# Side-chain changes in a minibinder against a MarR-family transcriptional regulator

The target, a MarR-family transcriptional regulator from Actinomycetes, had the sequence: MSDTGTPARRTARVASELAACLPALHRALDRRIGREFPHPKPPEGQLLLLRLVAQQEGCTVREAAEALLMKPNNVSALVSQMTERHLLERRPDPDDKRVAHLHLTETSRRRLAEVRELEEAHLGEALAALTDRERDALDAATGALASLARHLHSAPAGPR

The starting design, a 64-residue minibinder, had the sequence: DRERLLRLYQEASQRYKEAGIRAEERGKSASEDALLNSDDPDIRQAAIDYDYYDDAWFDYVHGR

Modelled complex:
Amino acid sequence: MSDTGTPARRTARVASELAACLPALHRALDRRIGREFPHPKPPEGQLLLLRLVAQQEGCTVREAAEALLMKPNNVSALVSQMTERHLLERRPDPDDKRVAHLHLTETSRRRLAEVRELEEAHLGEALAALTDRERDALDAATGALASLARHLHSAPAGPR
Amino acid sequence: DRERLLRLYQEASQRYKEAGIRAEERGKSASEDALLNSDDPDIRQAAIDYDYYDDAWFDYVHGR
Repeated sequence: MSDTGTPARRTARVASELAACLPALHRALDRRIGREFPHPKPPEGQLLLLRLVAQQEGCTVREAAEALLMKPNNVSALVSQMTERHLLERRPDPDDKRVAHLHLTETSRRRLAEVRELEEAHLGEALAALTDRERDALDAATGALASLARHLHSAPAGPR
Repeated sequence: DRERLLRLYQEASQRYKEAGIRAEERGKSASEDALLNSDDPDIRQAAIDYDYYDDAWFDYVHGR
């Protein structure tokens, strides 16, 4: 006995639709940015690490690894690569030289700002081409999408 | 074959990233548009291959 309007059915449908559309939207935006962004395409995880450090400047490698669900050694390797490219800065902890605190360089601050400007420009252009109804729907959804992202971040791995 | 397509996509993606780094080292833009118009044929080919395999992999994974 299933009801088309039940919360469980709606949840399953919306989850299926989001799983299909979010990767497509992300790829379309990423490809548009990549055509114009004048710096090398970062390796997997570098952009995630830069965005994390921008939000939590001064975080340790361990804290970054926890937030990104990565092993500390893998984060340390990324940091080394990015330090050589002048994208991150390690500052040693005054009490424990084995601990490094991560900071953005001016270069990486500018590159993140450039990415955001391109994102906003291309999204704005695409939104302007939509119908009023479509724009209203997206406007109403932005808070819910942010809440969904927070729940996905804090949830334990595994099925529900 | 999924495994072969994934491998080709990963190889193309890696060569593309290396091409961007080489362009930057030479004082050139690393944007895809710039790499597609590079005077270095290896850089141009890396950008062409990436464009092709990124599309092919995306279409395979997402039912296209």

The site on the target comprised a helix bearing Pro23, Ala24 and the basic residues Arg27, Arg31 and Arg35, a proline-rich loop from Phe37 to Pro43, and the nearby Arg85 and Arg111. The binder's third helix faced the target helix with aspartates and aromatic rings. Its first helix lay against the target loop, while the connection into its second helix formed hydrogen bonds with the target backbone.

All structures and binding effects described here, however credible, were computed rather than measured. Each mutant was made from, and compared with, the current lead, meaning the best design up to that point.

## Gly20→Ser and Ile21→Leu

Together, Gly20→Ser and Ile21→Leu were predicted to be tolerated, without displacing the starting design. In the binder's first helix, serine rested against target Pro40, which glycine had only grazed, and leucine met the same proline as isoleucine had. Elsewhere, binder Phe58 lost contact with target Pro23. The added packing thus brought no net benefit.

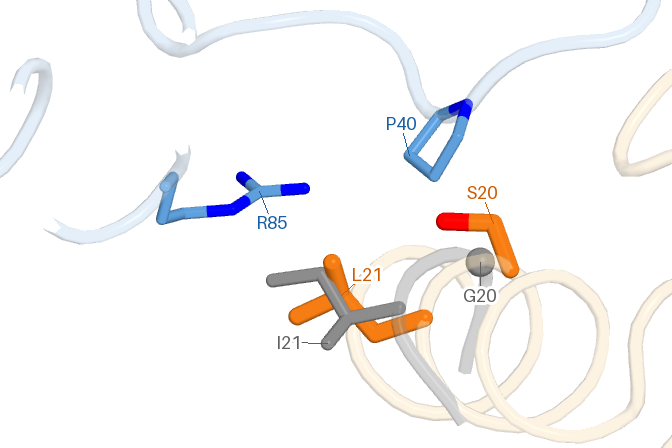
Gly20→Ser and Ile21→Leu beside target Pro40 and Arg85, with old side chains in gray, new ones in orange and target residues in blue. Each close-up shows one of several predicted models, with close polar atoms joined by dashes; a bond that most other predictions lack is treated as absent in the text.

## Glu32→Met

The Glu32→Met mutant was predicted to bind more tightly and became the current lead. At the start of the binder's second helix, glutamate had formed a salt bridge with target Arg31. Methionine gave this up, packed against target Arg35 and kept the backbone hydrogen bond to target Gly34. The bridge may have been dispensable because binder aspartates already engaged that arginine, while a flexible nonpolar chain can lie along an arginine's aliphatic stem.

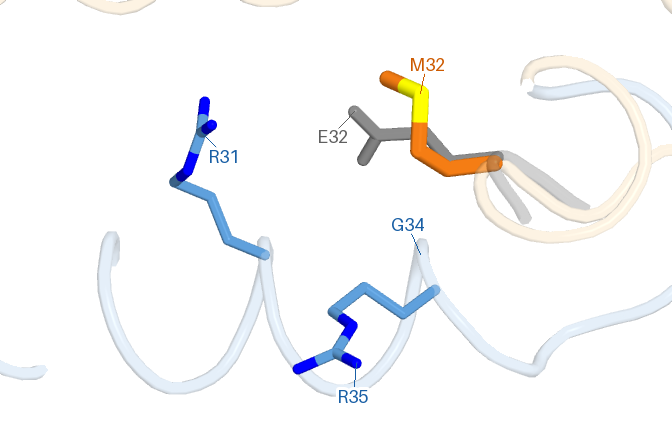
Glu32→Met with target Arg31, Gly34 and Arg35.

## Phe58→Gln

Phe58→Gln was predicted to be damaging and was not retained. The ring, on the binder's third helix, had lain against target Pro23 and Arg27. Glutamine still touched the arginine and hydrogen-bonded to it, but neither it nor binder His62 reached the proline. A polar bond apparently could not replace the lost nonpolar packing.

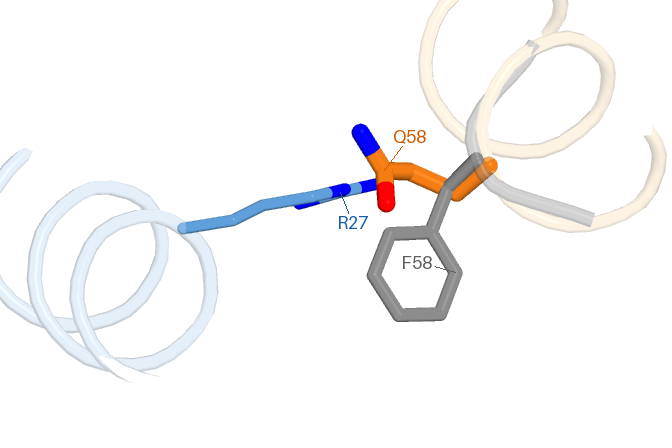
Phe58→Gln beside target Arg27, with the old binder superimposed on the new pose.

## Tyr16→Phe and Met32→Arg

With Tyr16→Phe and Met32→Arg, the design was predicted to bind much more weakly. Binder Tyr16 had packed against target Lys41, and Met32 against target Arg35, but the mutant could not be placed reliably. An arginine might be repelled by this basic stretch of the target, although its effect could not be separated from the loss of the tyrosine hydroxyl.

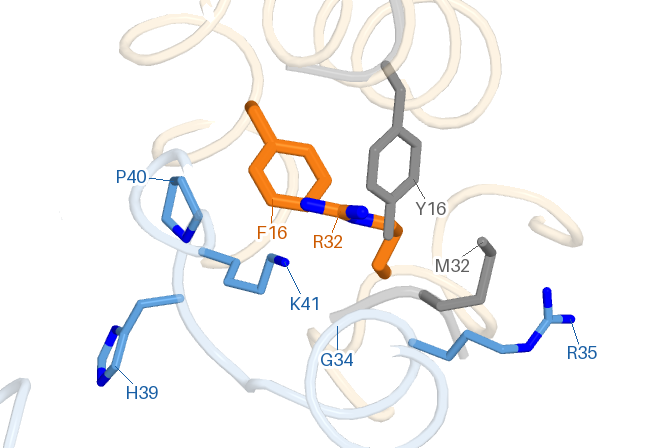
Tyr16→Phe and Met32→Arg with target Gly34, Arg35 and His39 to Lys41.

## Ser31→Asn and His62→Asn

Weaker binding was predicted for Ser31→Asn combined with His62→Asn. In the binder loop, Ser31 had hydrogen-bonded to the backbone of target Arg35 and Phe37 and touched Glu36; in the third helix, His62 had covered target Pro23. The mutant's position was uncertain, so either site could have been responsible.

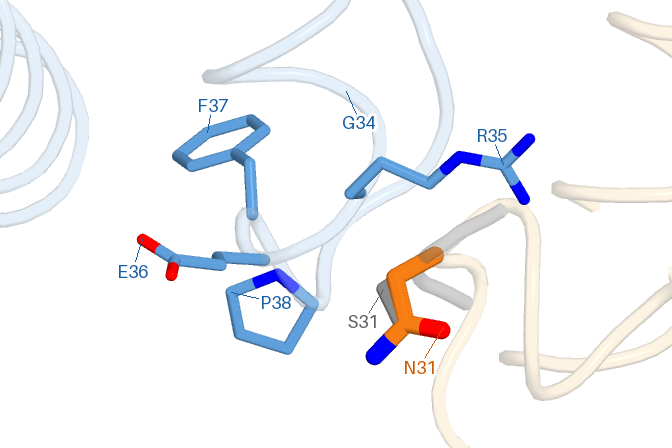
Ser31→Asn alongside target residues Gly34 to Pro38.

## Met32→His and Phe58→Met

The pair Met32→His and Phe58→Met was predicted to be severely damaging. It replaced the flexible chain beside target Arg35 with a polar ring, and the flat ring over target Pro23 and Arg27 with a flexible chain. Either exchange could have spoiled the fit, but no dependable structure emerged to distinguish them.

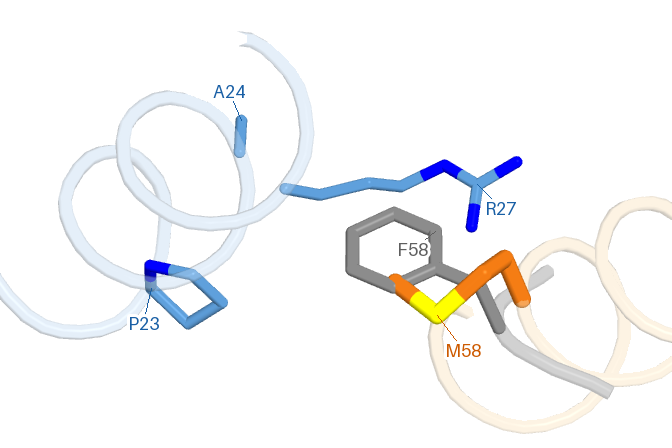
Phe58→Met near target Pro23, Ala24 and Arg27, with the mutant overlaid on the earlier design's pose.

## Ser31→Asn

On its own, Ser31→Asn gave a mutant predicted to bind more weakly. Asparagine lay against target Arg35 and Glu36 but lacked the serine's hydrogen bonds to the backbone of target Arg35 and Phe37. Binder Asp33 also lost its backbone bond to target Arg35. In this background, the smaller serine seemed to let the two chains align more closely.

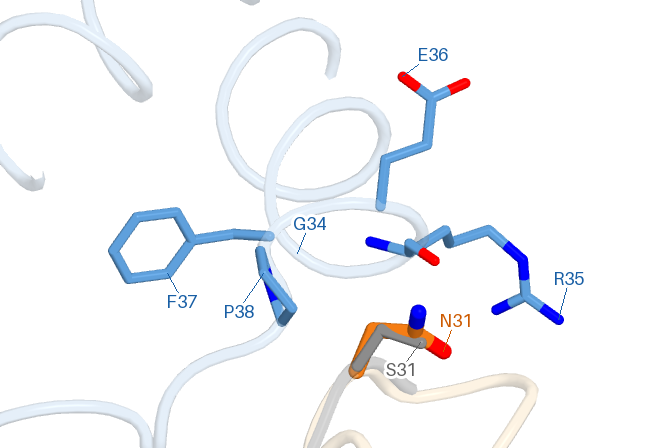
Ser31→Asn with target Gly34, Arg35, Glu36, Phe37 and Pro38.

## Asp54→Val and Phe58→Glu

Asp54→Val with Phe58→Glu was predicted to weaken binding. Valine removed a third-helix carboxylate that had bridged target Arg27 and Arg31, and glutamate put a charge where a ring had met target Pro23. Simply relocating a negative charge along the helix appeared insufficient, though the new contacts could not be established.

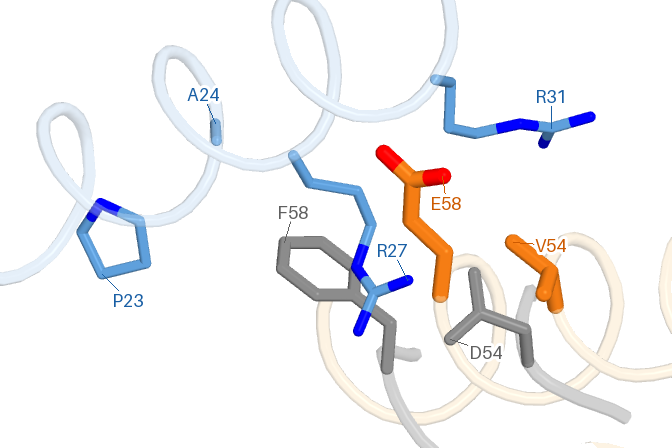
Asp54→Val and Phe58→Glu facing target Pro23, Ala24, Arg27 and Arg31.

## Glu18→Asp

Predicted binding was essentially unchanged by Glu18→Asp, and the current lead was kept. Neither residue at this first-helix position made a persistent contact with the target, which probably explains why shortening the side chain while keeping its charge mattered little.

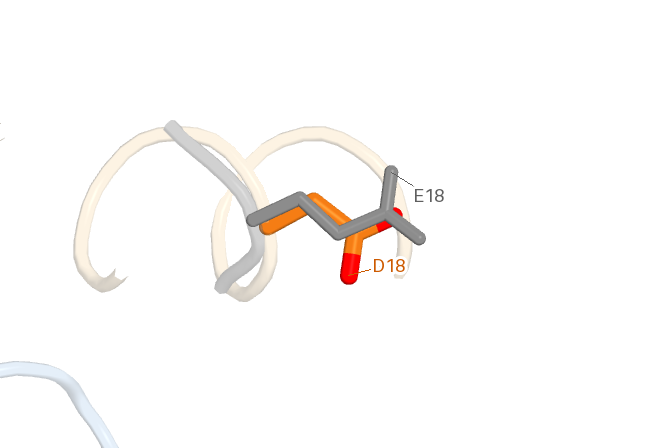
Glu18→Asp, with no target residue near enough to be drawn.

## Ala30→Gln and Met32→Trp

The mutant carrying Ala30→Gln and Met32→Trp was predicted to bind far more weakly. Ala30, in the binder loop, had sat against target His39 and Pro40 and shared a backbone hydrogen bond with Pro38, while binder Met32 had bonded to target Gly34. Both changes added bulk where the backbones met. Crowding was therefore plausible, but the modelled complex was too uncertain to show it.

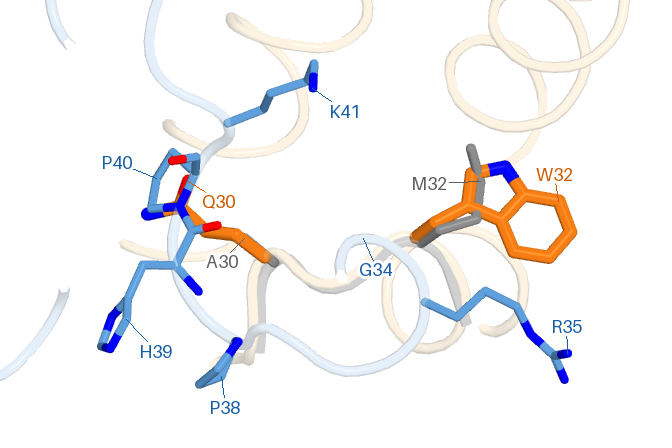
Ala30→Gln and Met32→Trp near target Gly34, Arg35 and Pro38 to Lys41, overlaid on the earlier design's pose.

## Ala30→Ile and Asp51→Arg

Ala30→Ile together with Asp51→Arg was predicted to be highly damaging. Isoleucine introduced a branched side chain where alanine had fitted against target His39 and Pro40. Arginine reversed a third-helix charge that had paired with target Arg31. With no trustworthy placement of the mutant, crowding and repulsion both remained possible causes.

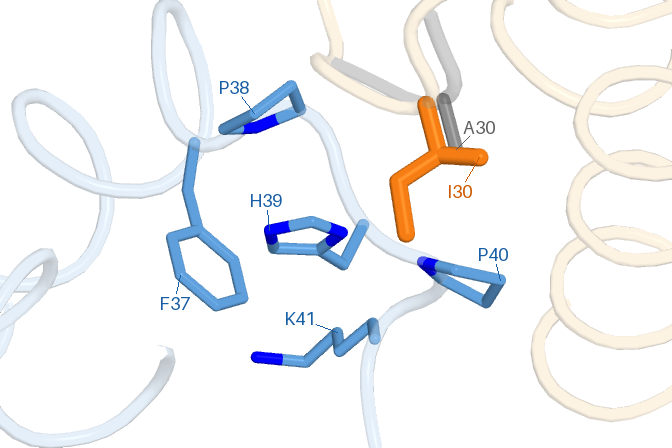
Ala30→Ile beside target Phe37 to Lys41, with the mutant set on the earlier design's pose.

## Arg64→Ile

Arg64→Ile was predicted to be damaging. Neither version of the binder's last residue touched the target consistently, yet binder Ser31 and Asp33 lost hydrogen bonds to the backbone of target Arg35, and binder His62 left target Pro23. The effect seemed indirect, and local contacts did not explain it.

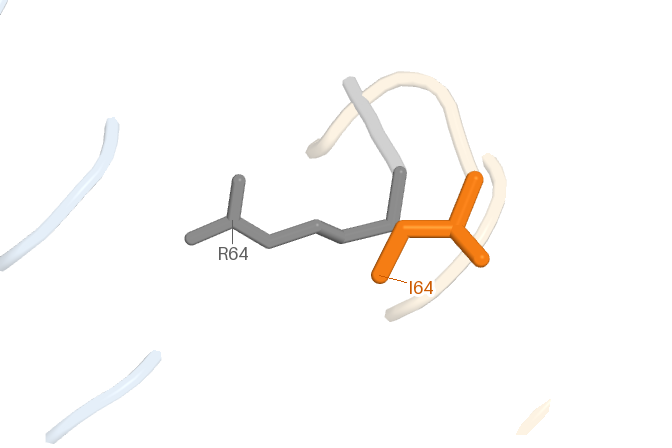
Arg64→Ile, with the old binder superimposed on the new pose and no target residue close enough to draw.

## Ala30→Met

The single change Ala30→Met was predicted to weaken binding greatly. Alanine's close fit against target Pro38, His39 and Pro40 gave way to a complex with no well-defined arrangement. This suggested that the position had little room beyond a methyl group, consistent with the mutants that carried glutamine or isoleucine there.

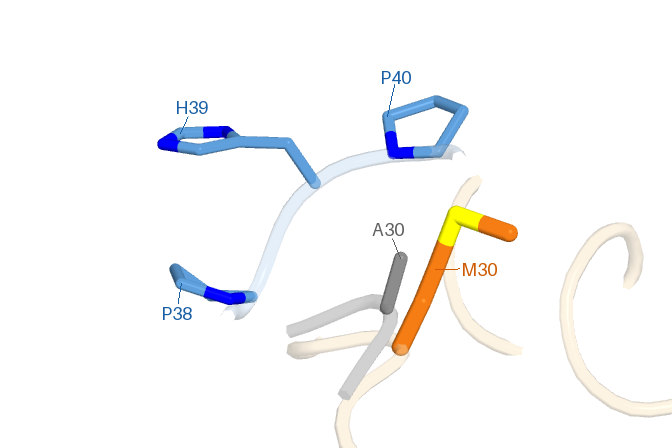
Ala30→Met with target Pro38, His39 and Pro40.

## Ser31→Lys

Much weaker binding was predicted for Ser31→Lys. Serine had bonded to the backbone of target Arg35 and Phe37, whereas the lysine mutant's contacts could not be assigned. A long, positively charged chain was probably a poor substitute for a short hydroxyl beside the target's arginines.

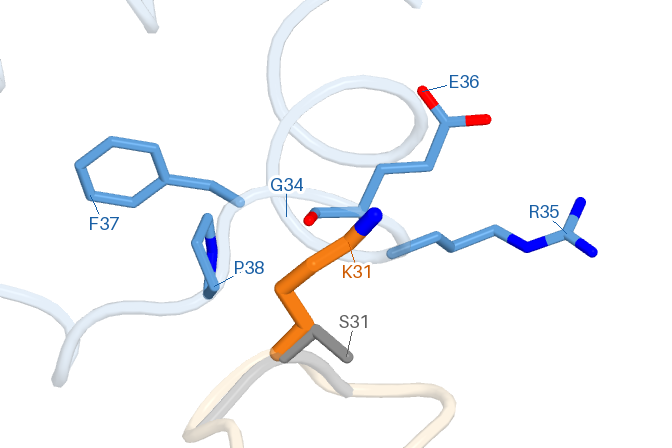
Ser31→Lys near target Gly34 to Pro38, with the mutant overlaid on the earlier design's pose.

## Lys17→Trp and Ser31→Asn

With Lys17→Trp and Ser31→Asn, the design was predicted to bind much more tightly, and both changes joined Met32 in the current lead. In the binder's first helix, lysine had touched only target Pro43; tryptophan spread across target Pro40, Lys41, Pro42, Pro43 and Arg85. A broad indole suits such a surface of proline rings and aliphatic stems. Binder Glu24 also gained a hydrogen bond to target His39.

Binder Asn31 packed against target Arg35 and Glu36 and this time bonded to the Arg35 backbone. Its backbone bond to target Phe37 was still missing, as was that between binder Asp33 and target Arg35. Since Ser31→Asn alone had been predicted to be damaging, tryptophan was the likely source of the gain, although it was never examined with serine retained.

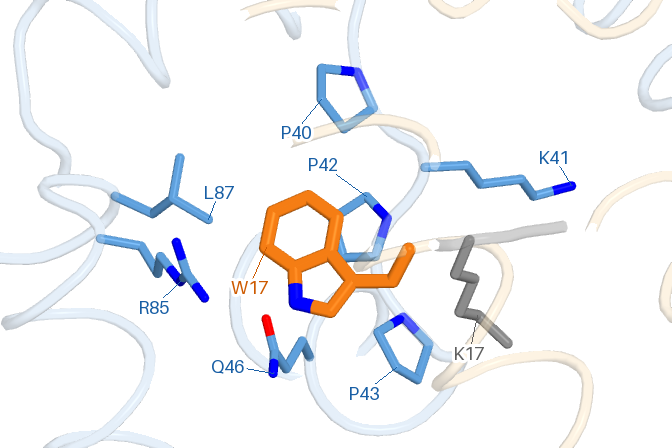
Lys17→Trp among target Pro40 to Pro43, Gln46, Arg85 and Leu87.

## Asp54→Glu and Phe58→Tyr

Asp54→Glu and Phe58→Tyr were jointly predicted to be tolerated but were not carried forward. Glutamate preserved the salt bridges to target Arg27 and Arg31. Tyrosine kept the ring against target Pro23 and Arg27 and added a hydrogen bond to the backbone of target Ala24, without evident benefit. Retaining an acid and an aromatic ring appeared sufficient.

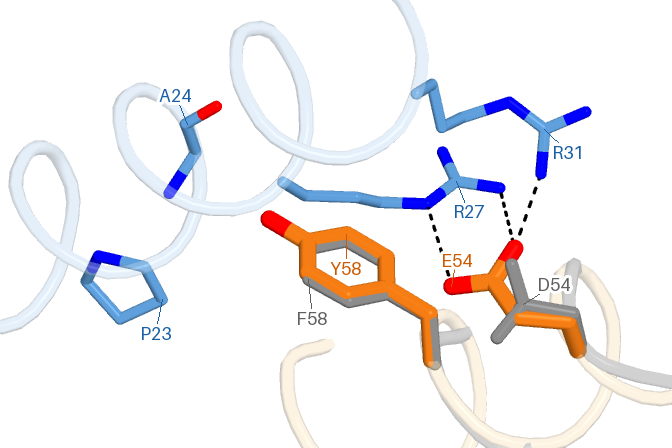
Asp54→Glu and Phe58→Tyr facing target Pro23, Ala24, Arg27 and Arg31.

## Tyr16→Trp and Met32→Tyr

The combination of Tyr16→Trp and Met32→Tyr was predicted to be strongly damaging. Tryptophan only brushed target Lys41, against which binder Tyr16 had packed. Binder Tyr32 kept the backbone bond to target Gly34 and lay against Arg35, a contact methionine no longer made in the current lead. Looser packing at the lysine may have contributed, but these modest differences did not fully explain so large an effect.

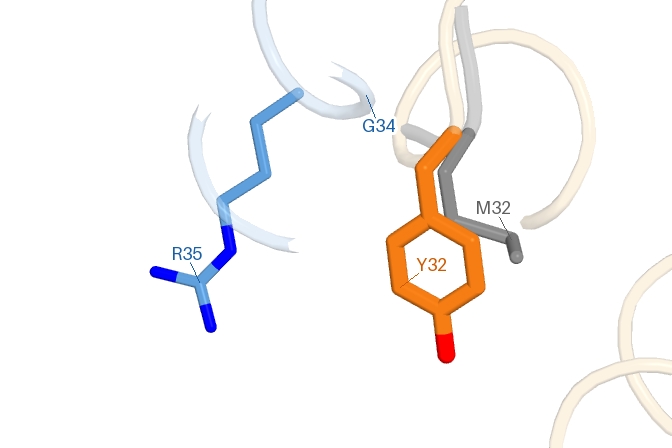
Met32→Tyr beside target Gly34 and Arg35.

## Gly20→Trp

The Gly20→Trp mutant was predicted to bind far more weakly. Glycine had made only glancing contact with target Pro40, and no reliable arrangement was found with tryptophan. Given the earlier tolerance of serine alongside Ile21→Leu, the gap between binder helix and target loop probably admitted a small side chain but not an indole.

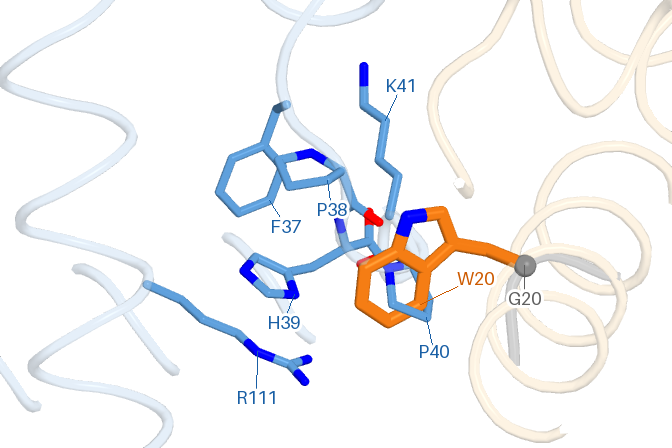
Gly20→Trp near target Phe37 to Lys41 and Arg111, overlaid on the earlier design's pose.

## Tyr9→Ile and Tyr16→Glu

A large loss of binding was predicted for Tyr9→Ile with Tyr16→Glu, both in the binder's first helix. Isoleucine lost the tyrosine's marginal contact with target Glu44. Glutamate scarcely reached target Lys41 and formed no salt bridge despite its complementary charge. The lysine may have been better served by ring packing, though neither change was examined alone.

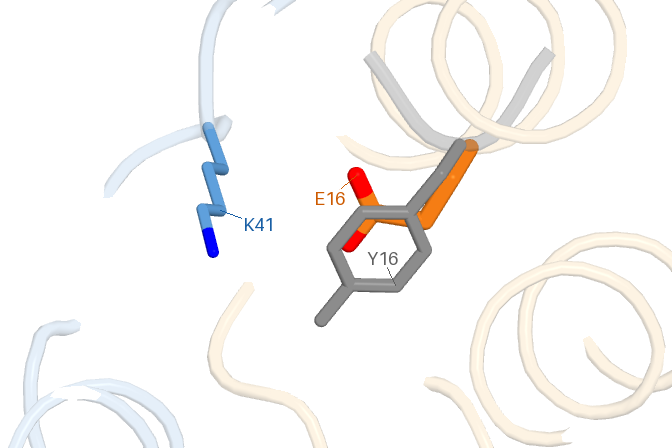
Tyr16→Glu beside target Lys41.

## The final design and the target's preferences

The best design overall carried Lys17→Trp, Ser31→Asn and Glu32→Met. Its interface was modelled with confidence, and it was predicted to bind much more tightly than the starting design.

Its sequence was: DRERLLRLYQEASQRYWEAGIRAEERGKSANMDALLNSDDPDIRQAAIDYDYYDDAWFDYVHGR

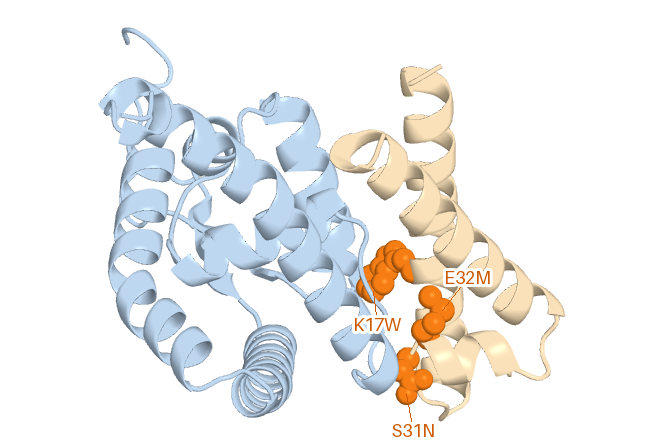
The final complex, with the target in pale blue, the binder in pale orange and side chains differing from the start as orange spheres.

Against the target's proline-rich loop, the predictions favored broad nonpolar packing, above all from binder Trp17. Beside it, binder Ile21 met target Pro40 and Arg85, binder Tyr16 and Tyr50 engaged target Lys41, and binder Glu24 bonded to target His39 and Arg111. Where the chains approached closely, small binder residues were preferred: alanine at position 30, and glycine or perhaps serine at 20. Position 31 suited a short polar residue able to bond to the target backbone, with asparagine succeeding only alongside Trp17, and methionine was predicted to be advantageous at 32.

Along the target's basic helix, the favored designs kept acids at binder positions 33, 51, 54 and 55, with phenylalanine or tyrosine at 58 and histidine at 62 covering target Pro23. The predictions argued against bulk at binder positions 20 and 30, lysine at 31, loss of the ring at 58 and, for unclear reasons, isoleucine at 64. Less directly, since the evidence came from paired changes, they also disfavored replacing binder Tyr16 or placing positive charge at positions 32 and 51, opposite the target's arginines.